# Sixteen Substitution Trials on a Nanobody Against a RelE/ParE-Family Toxin

The target is a type II toxin-antitoxin system RelE/ParE family toxin from Hyphomicrobiales. The binder is a nanobody, and both chains are numbered sequentially as shown.

Target sequence: MTLKLKVRTSAQNDLLEIWRFVAVNDADAADRLLDRIDKVFAMLADHALAGRARPELGAGVRSFPTGSYIVFYRYDDGGTIDVVRVLSGFLDFGDDDFL

Starting binder sequence: EVQLLESGGGLVQAGDSLRLSCAASGRTFIIRSMGWFRQAPGKEREFVAAITMSGGDTYYADSVKGRFTISRDNAKNTVYLQMNSLKPEDTAIYYCAASLVRLSPRYDFDTLDWYWGQGTQVTVSS

The predicted pose of the binder on its target:
């Protein structure tokens, strides 16, 4: 079963900030990191329940770690993987990050 | 901020060819995919073609396969759409689009959030 991917503007802005942070020292490493994150998105489209359920962060929210980052997404009955945020695993996550 | 500038539109006769260009500027180092959409009067904007900037994977709407070819020039941060065997139903405003994600068949290209150009008119008379 092939699910649709949607990557929200909020998540694309997160990817930009990740790229900028890494690219200060190594633009090739920044590109490879974004490639790895893209592969995680594709994997989540195949395995929508792979992420850990995070009901404390919002209805339907799940998280999947990749390296130093965590992909936050929603899976709904419409067959869409909705990538909401990509955040550093070292950050303190609060309700504001998902409201 | 990414800025996209389309060129190459115009009025042509059925059977003719046109080549559209889209030059990307601004934060172009992070653009992972570029493409073309079109919108005919009274219709929704629809996907035409896309290409990944790294690896050069291409994707086409069924309505243009075999007639249109997308290509890229990474040194110029530019993508091209070669449109051959044009038909009156190809008449539309053609929009350049860019994305920070690397496209794959997993995406619904119509619902992905894109950065959009201003559009260029293509008119094909019979």
């Amino acid at each position: 079963m092939t699910l649709k991917l949607k990557v929200r503007t909020s998540a694309q802005n997160d990817l930009l900030e990740i790229w900028r942070f890494v690219a200060v020292n190594d633009a090739d490493a920044a590109d490879r990191l974004l490639d790895r994150i893209d592969k995680v998105f594709a994997m989540l489209a195949d395995h929508a329940l792979a992420g850990r359920a995070r009901p404390e962060l919002g209805a339907g929210v799940r998280s999947f770690p990749t390296g130093s980052y965590i992909v936050f997404y929603r899976y709904d009955d419409g067959g869409t993987i909705d990538v909401v945020r990509v955040l550093s695993g070292f950050l303190d996550f609060g309700d504001d990050d998902f409201l | 901020e990414v800025q996209l500038l389309e060129s190459g539109g115009g009025l042509v006769q059925a059977g003719d060819s046109l080549r559209l260009s889209c030059a990307a500027s601004g934060r172009t180092f992070i653009i992972r995919s570029m493409g073309w959409f079109r919108q005919a009067p009274g219709k929704e904007r629809e996907f035409v073609a896309a290409i990944t900037m790294s690896g050069g994977d291409t994707y086409y709407a069924d309505s243009v396969k075999g007639r249109f070819t997308i290509s890229r020039d990474n040194a110029k941060n530019t993508v091209y759409l070669q449109m051959n065997s044009l038909k009156p139903e190809d008449t539309a405003i053609y929009y350049c689009a860019a994305s920070l994600v690397r496209l794959s068949p997993r995406y619904d290209f119509d619902t992905l959030d894109w950065y959009w150009g201003q559009g260029t008119q293509v008119t094909v008379s019979s």

The complex structures were computed, not measured, and every binding outcome below is a prediction drawn from them.

## Trial 1: R102N

The substitution was made in the starting design, which served as the baseline. Binder R102, in CDR3, formed a hydrogen bond through its backbone to target D38.

The predicted affinity conferred by R102N trailed that of the baseline, which stayed unchanged. The model did not place N102 reliably, so its contacts are unknown. A likely reason is the loss of a positive charge near the target's acidic D35 and D38.

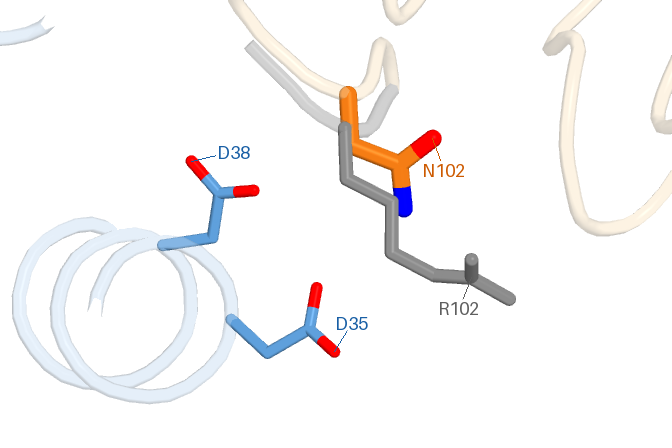
R102N beside target D35 and D38, with the old side chain in gray, the new one in orange and the target's residues in blue. Dashes in these pictures mark polar contacts in a single prediction; a bond that most other predictions lack is treated as absent in the text.

## Trial 2: Y107R

Binder Y107, also in CDR3, laid its aromatic ring against target L5 and V7.

Flag on Y107R: possible affinity loss, and a large one by prediction. The baseline was kept. The position of R107 could not be trusted, but a charged side chain is probably a poor replacement for an aromatic ring against two hydrophobic residues.

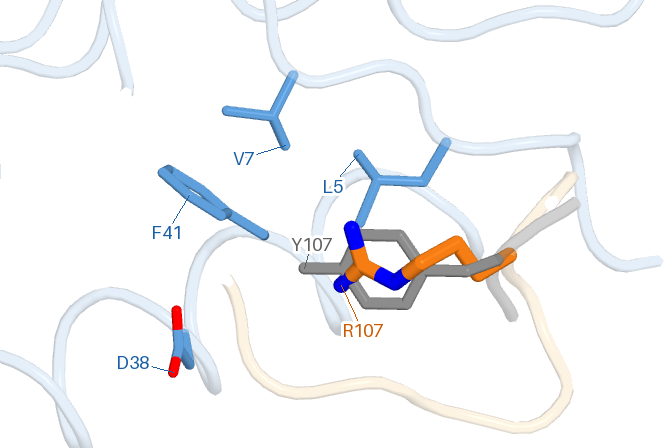
Y107R with target L5, V7, D38 and F41.

## Trial 3: T52I + L100Y + Y115F

Binder T52, in CDR2, had no steady contact with the target. In CDR3, L100 rested on target Q12 and L16, while Y115 came only marginally near Q12 and N13.

With T52I + L100Y + Y115F applied, predicted binding to the target was presumably enhanced, and all three substitutions entered the baseline. I52 still made no steady contact. Y100 kept its predecessor's contacts and added a backbone hydrogen bond to Q12, while F115 settled against T9 and Q12. The fuller contact from the two aromatic residues may explain the gain, but the trial cannot divide credit among the three.

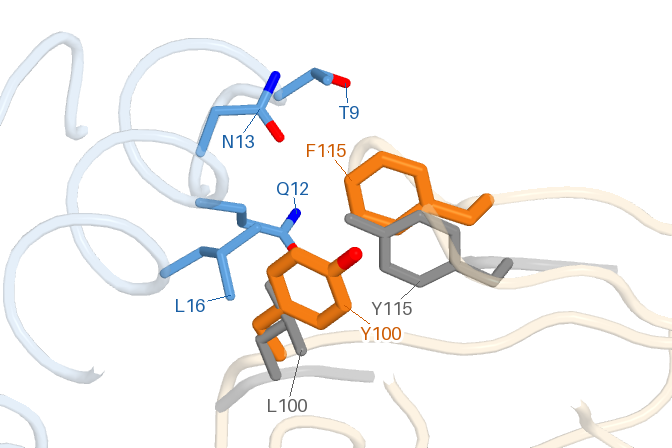
L100Y and Y115F with target T9, Q12, N13 and L16.

## Trial 4: R102A + R106S

Binder R102 now sat only loosely near target D38. R106 paired backbone to backbone with L5, and its side chain lay against L5 and A42 and formed a salt bridge with D46.

Binding of this binder to the target, given R102A + R106S, was predicted to drop, so the baseline stood. A102 remained loosely near D38. S106 kept the backbone pairing and its contact with L5, but lost A42 and the salt bridge. Less positive charge near D38 may have contributed, though the two changes cannot be separated.

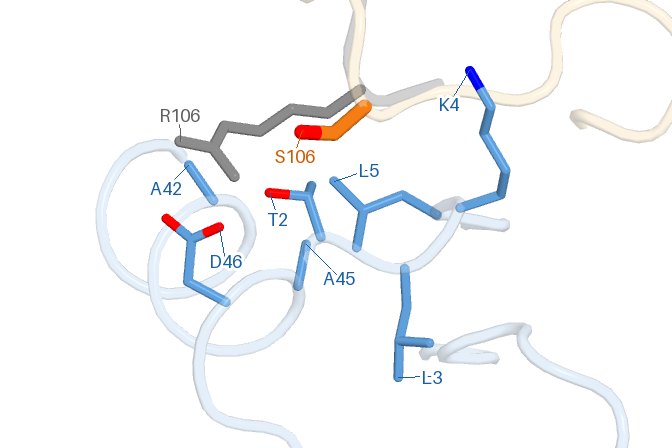
R106S with target T2, L3, K4, L5, A42, A45 and D46.

## Trial 5: R102L + Y107N + F115W

In the baseline, binder R102 was near target D38, Y107 covered L5 and V7, and F115 lay against T9 and Q12.

One would expect the R102L + Y107N + F115W variant to bind the target much more weakly than the baseline, which was retained. None of the three new side chains was placed reliably. Replacing Y107 with small, polar asparagine probably removed hydrophobic contact, but the share of each change is unknown.

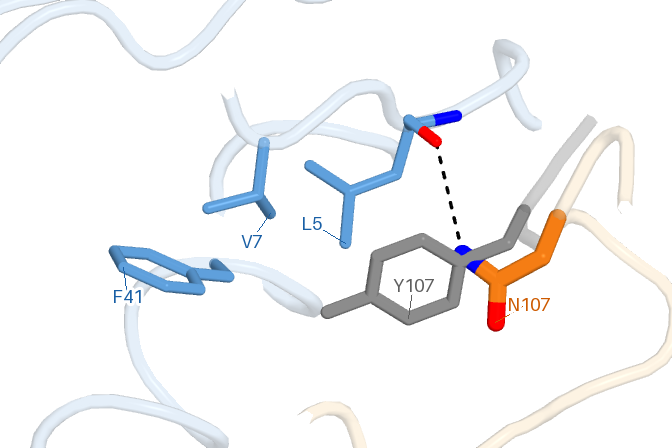
Y107N with target L5, V7 and F41.

## Trial 6: S99L + L112G

Both positions are in CDR3. Binder S99 made a side-chain hydrogen bond to target Q12, and L112 rested on V7.

The predicted affinity conferred by S99L + L112G exceeded that of the baseline, and both substitutions were carried forward. L99 had only slight contact with Q12, and G112 only slight contact with K6. Elsewhere, V101 reached F41, the backbone of R102 bonded to D38 again, and the side chain of R106 bonded to the backbone of A42 while leaving L5. The gain may come from these shifts in the loop rather than from the new side chains themselves.

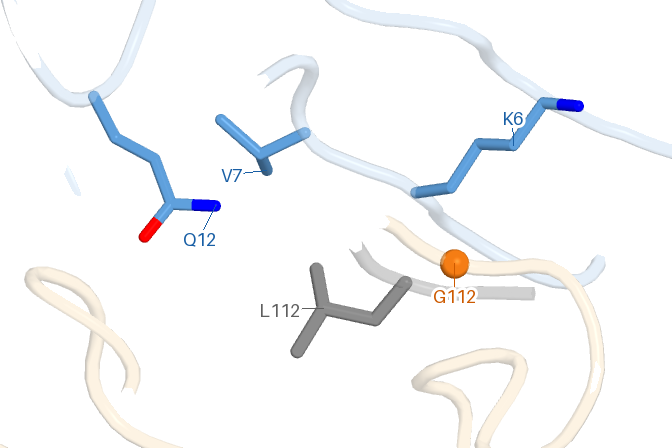
L112G with target K6, V7 and Q12.

## Trial 7: L99I + D113P

Binder L99 had its slight contact with target Q12. D113 lay against R8 and T9, with a side-chain hydrogen bond to the backbone of T9 and a backbone hydrogen bond to Q12.

Flag on L99I + D113P: possible affinity loss by prediction, leaving the baseline in place. I99 touched Q12 more fully. P113 contacted V7 and R8 and kept the backbone bond to Q12, but lost the side-chain bond to T9. Proline also lacks the negative charge that suits R8, a plausible reason, though L99I may have contributed.

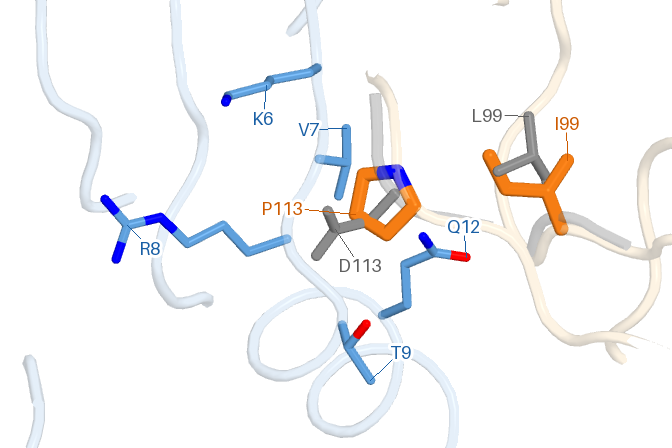
D113P and L99I with target K6, V7, R8, T9 and Q12.

## Trial 8: Y100F + R102E + R106S

Binder Y100 contacted target Q12 and L16 and formed a backbone hydrogen bond to Q12. The backbone of R102 bonded to D38. R106 touched T2, paired with the backbone of L5, bonded to the backbone of A42 and formed a salt bridge with D46.

With Y100F + R102E + R106S applied, predicted binding to the target was presumably much reduced, and the baseline did not change. No new side chain had a dependable position. Glutamate at 102 would place a negative charge near acidic D38, which may have been costly, but the three effects cannot be told apart.

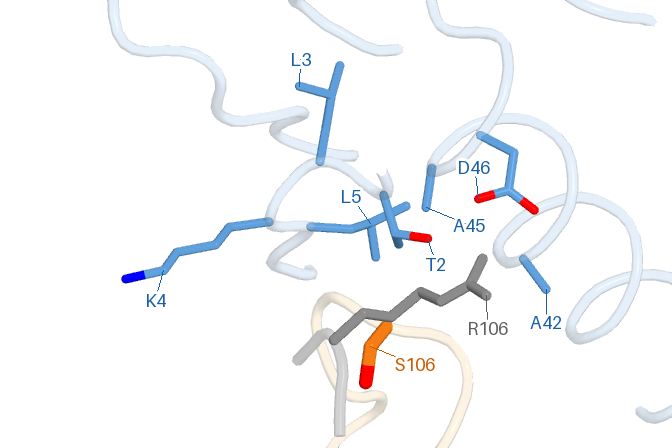
R106S with target T2, L3, K4, L5, A42, A45 and D46.

## Trial 9: F115I

Binder F115 spread across target T9, Q12 and N13.

Binding of this binder to the target, given F115I, was predicted to drop, and phenylalanine was kept. I115 made no steady contact, although the side chain of D113 gained a hydrogen bond to T9. Isoleucine lacks the aromatic ring that had covered this patch, which probably explains the loss.

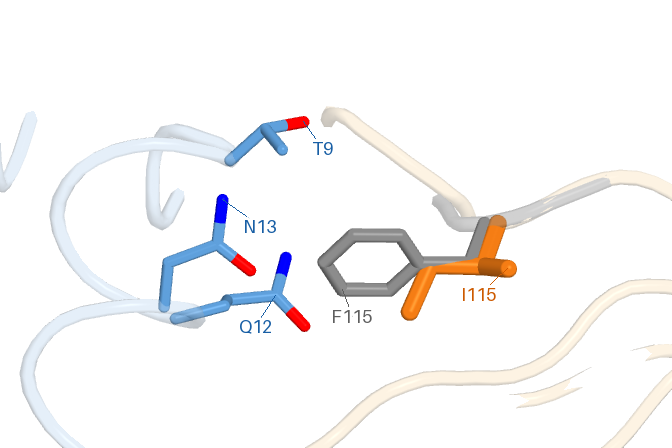
F115I with target T9, Q12 and N13.

## Trial 10: D113Q

Binder D113 still held target R8 and T9, bonding through its side chain to the backbone of T9 and through its own backbone to Q12.

One would expect the D113Q variant to bind the target much more weakly than the baseline, which was kept. Q113 touched only Q12. V101 lost F41, R102 lost its backbone bond to D38, and R106 lost T2. Removing the negative charge beside R8 is a likely cause.

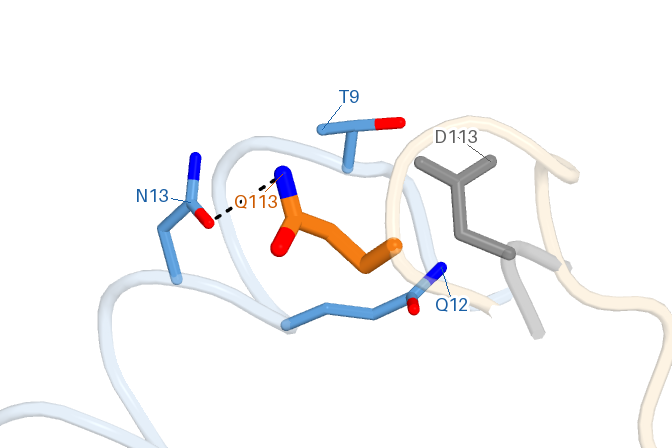
D113Q with target T9, Q12 and N13, the old binder laid onto the new pose.

## Trial 11: R106A

Binder R106 touched target T2, bonded to the backbone of A42, formed a salt bridge with D46 and paired backbone to backbone with L5.

The predicted affinity conferred by R106A exceeded that of the baseline, so alanine was carried forward. A106 kept only the backbone pairing with L5, and F115 lost N13. The contacts do not explain this gain; they show only that the arginine side chain was dispensable in the model.

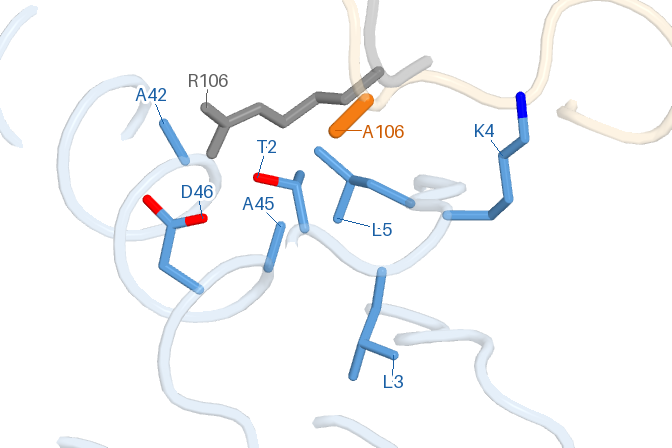
R106A with target T2, L3, K4, L5, A42, A45 and D46.

## Trial 12: R32H

Binder R32, in CDR1, formed salt bridges with target D35 and D38, lay against L34 and bonded through its side chain to the backbone of D31.

Flag on R32H: possible affinity loss, predicted to be large. Arginine was kept. H32 came only marginally near D38; F115 regained N13, but R102 lost its side-chain contact with D38. Histidine is shorter and usually less positively charged, which probably suits this acidic patch poorly.

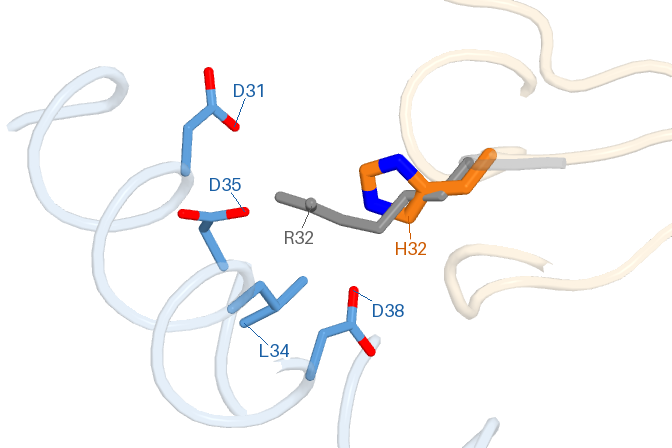
R32H with target D31, L34, D35 and D38.

## Trial 13: F115Y

Binder F115 lay against target T9 and Q12.

With F115Y applied, predicted binding to the target was presumably reduced, and the baseline kept phenylalanine. Y115 retained both contacts and even added a hydrogen bond to N13, so the contacts do not explain the loss. The added polar hydroxyl may carry a cost that this bond does not repay.

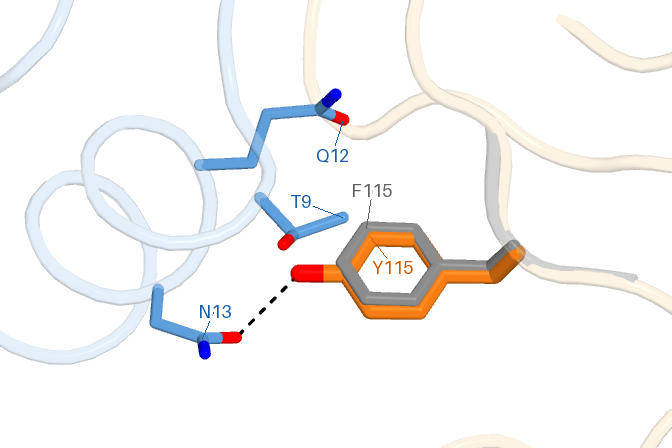
F115Y with target T9, Q12 and N13.

## Trial 14: R102K + Y107D

Binder R102 touched target D38 and bonded to it through its backbone. Y107 covered L5, K6 and V7.

Binding of this binder to the target, given R102K + Y107D, was predicted to drop sharply, and the baseline stood. K102 formed a salt bridge with D35, but D107 had only slight contact with L5. A106 and D108 lost their backbone pairings with L5, and D113 lost its bond to the backbone of T9. Losing the aromatic ring at 107 is a likely contributor, though R102K was not tested separately.

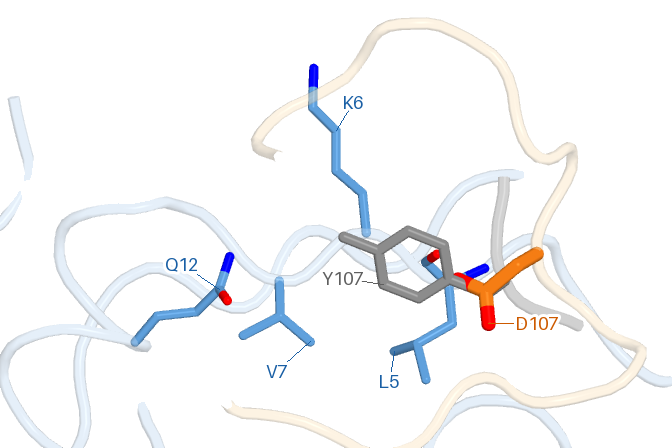
Y107D with target L5, K6, V7 and Q12.

## Trial 15: L99S

Binder L99 had only slight contact with target Q12.

One would expect the L99S variant to bind the target more weakly than the baseline, which kept leucine. S99 gained a hydrogen bond to Q12, while Y107 lost K6. The gained bond evidently did not compensate in the model, and the contacts give no clear reason.

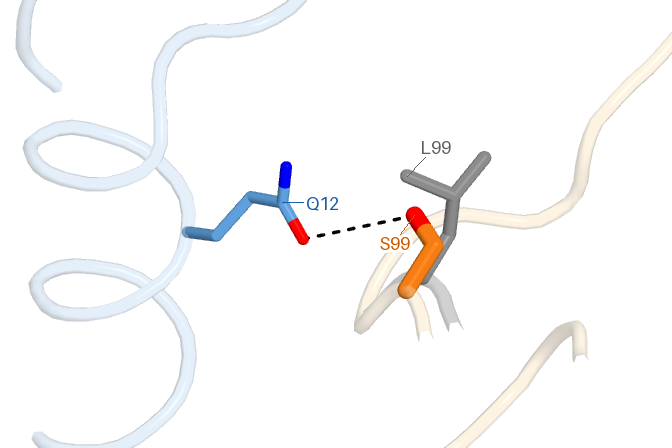
L99S with target Q12.

## Trial 16: D108W + D113S

Binder D108 touched target K4 and paired with the backbone of L5. D113 contacted R8 and T9, bonding to the backbone of T9 and, through its own backbone, to Q12.

The predicted affinity conferred by D108W + D113S trailed far behind that of the baseline, which remained in place. W108 kept both of D108's contacts. S113 kept only the backbone bond to Q12, so losing the negative charge near R8 is a plausible cause, though W108 cannot be excluded.

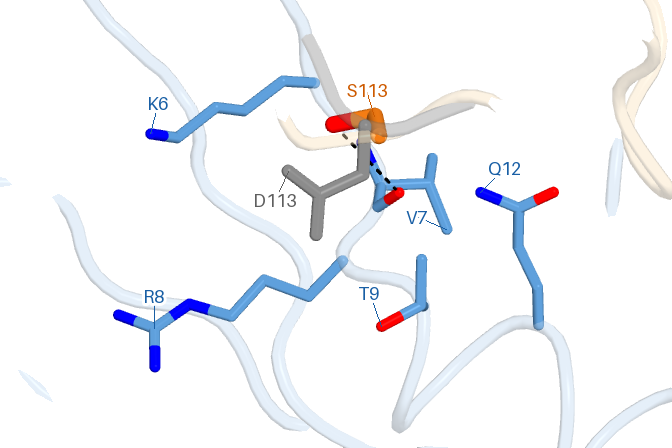
D113S with target K6, V7, R8, T9 and Q12.

## The final design

The best design was the one from Trial 11, carrying T52I, S99L, L100Y, R106A, L112G and Y115F. It was predicted to bind far better than the starting design.

Final binder sequence: EVQLLESGGGLVQAGDSLRLSCAASGRTFIIRSMGWFRQAPGKEREFVAAIIMSGGDTYYADSVKGRFTISRDNAKNTVYLQMNSLKPEDTAIYYCAALYVRLSPAYDFDTGDWFWGQGTQVTVSS

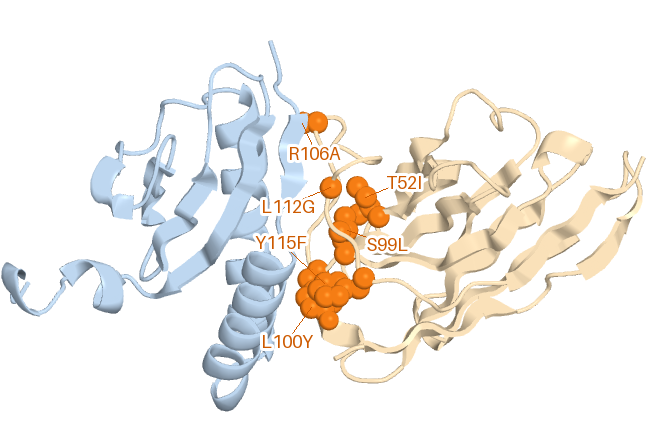
The whole final complex, target in pale blue and binder in pale orange, with side chains that differ from the start as orange spheres.

## What this target wants from a binder

The predictions favor a binder that matches three parts of the target. At the acidic patch of D35 and D38, they favor arginine at binder position 32; histidine was much worse. Arginine also looks best at 102, although only asparagine was tested there alone, and an acidic residue is best avoided.

Along target L5 and V7, they favor tyrosine at 107. Arginine alone was far worse, as were asparagine and aspartate in combinations. At 106, alanine was enough, with the backbone pairing to L5 retained.

Around target R8, T9 and Q12, they favor aspartate at 113: glutamine alone was far worse, and proline and serine also lost in combinations. Position 115 wants phenylalanine rather than isoleucine or tyrosine; tryptophan was tried only alongside other changes. Leucine at 99 outperformed serine despite making fewer contacts, so an added hydrogen bond is no guarantee of a gain.

Tyrosine at 100, isoleucine at 52 and glycine at 112 arrived in groups, so their separate value is unresolved. Binder F29 and I30 cover target L16 and W19 in the final model, but neither was varied; keeping them is a cautious choice, not a tested lesson.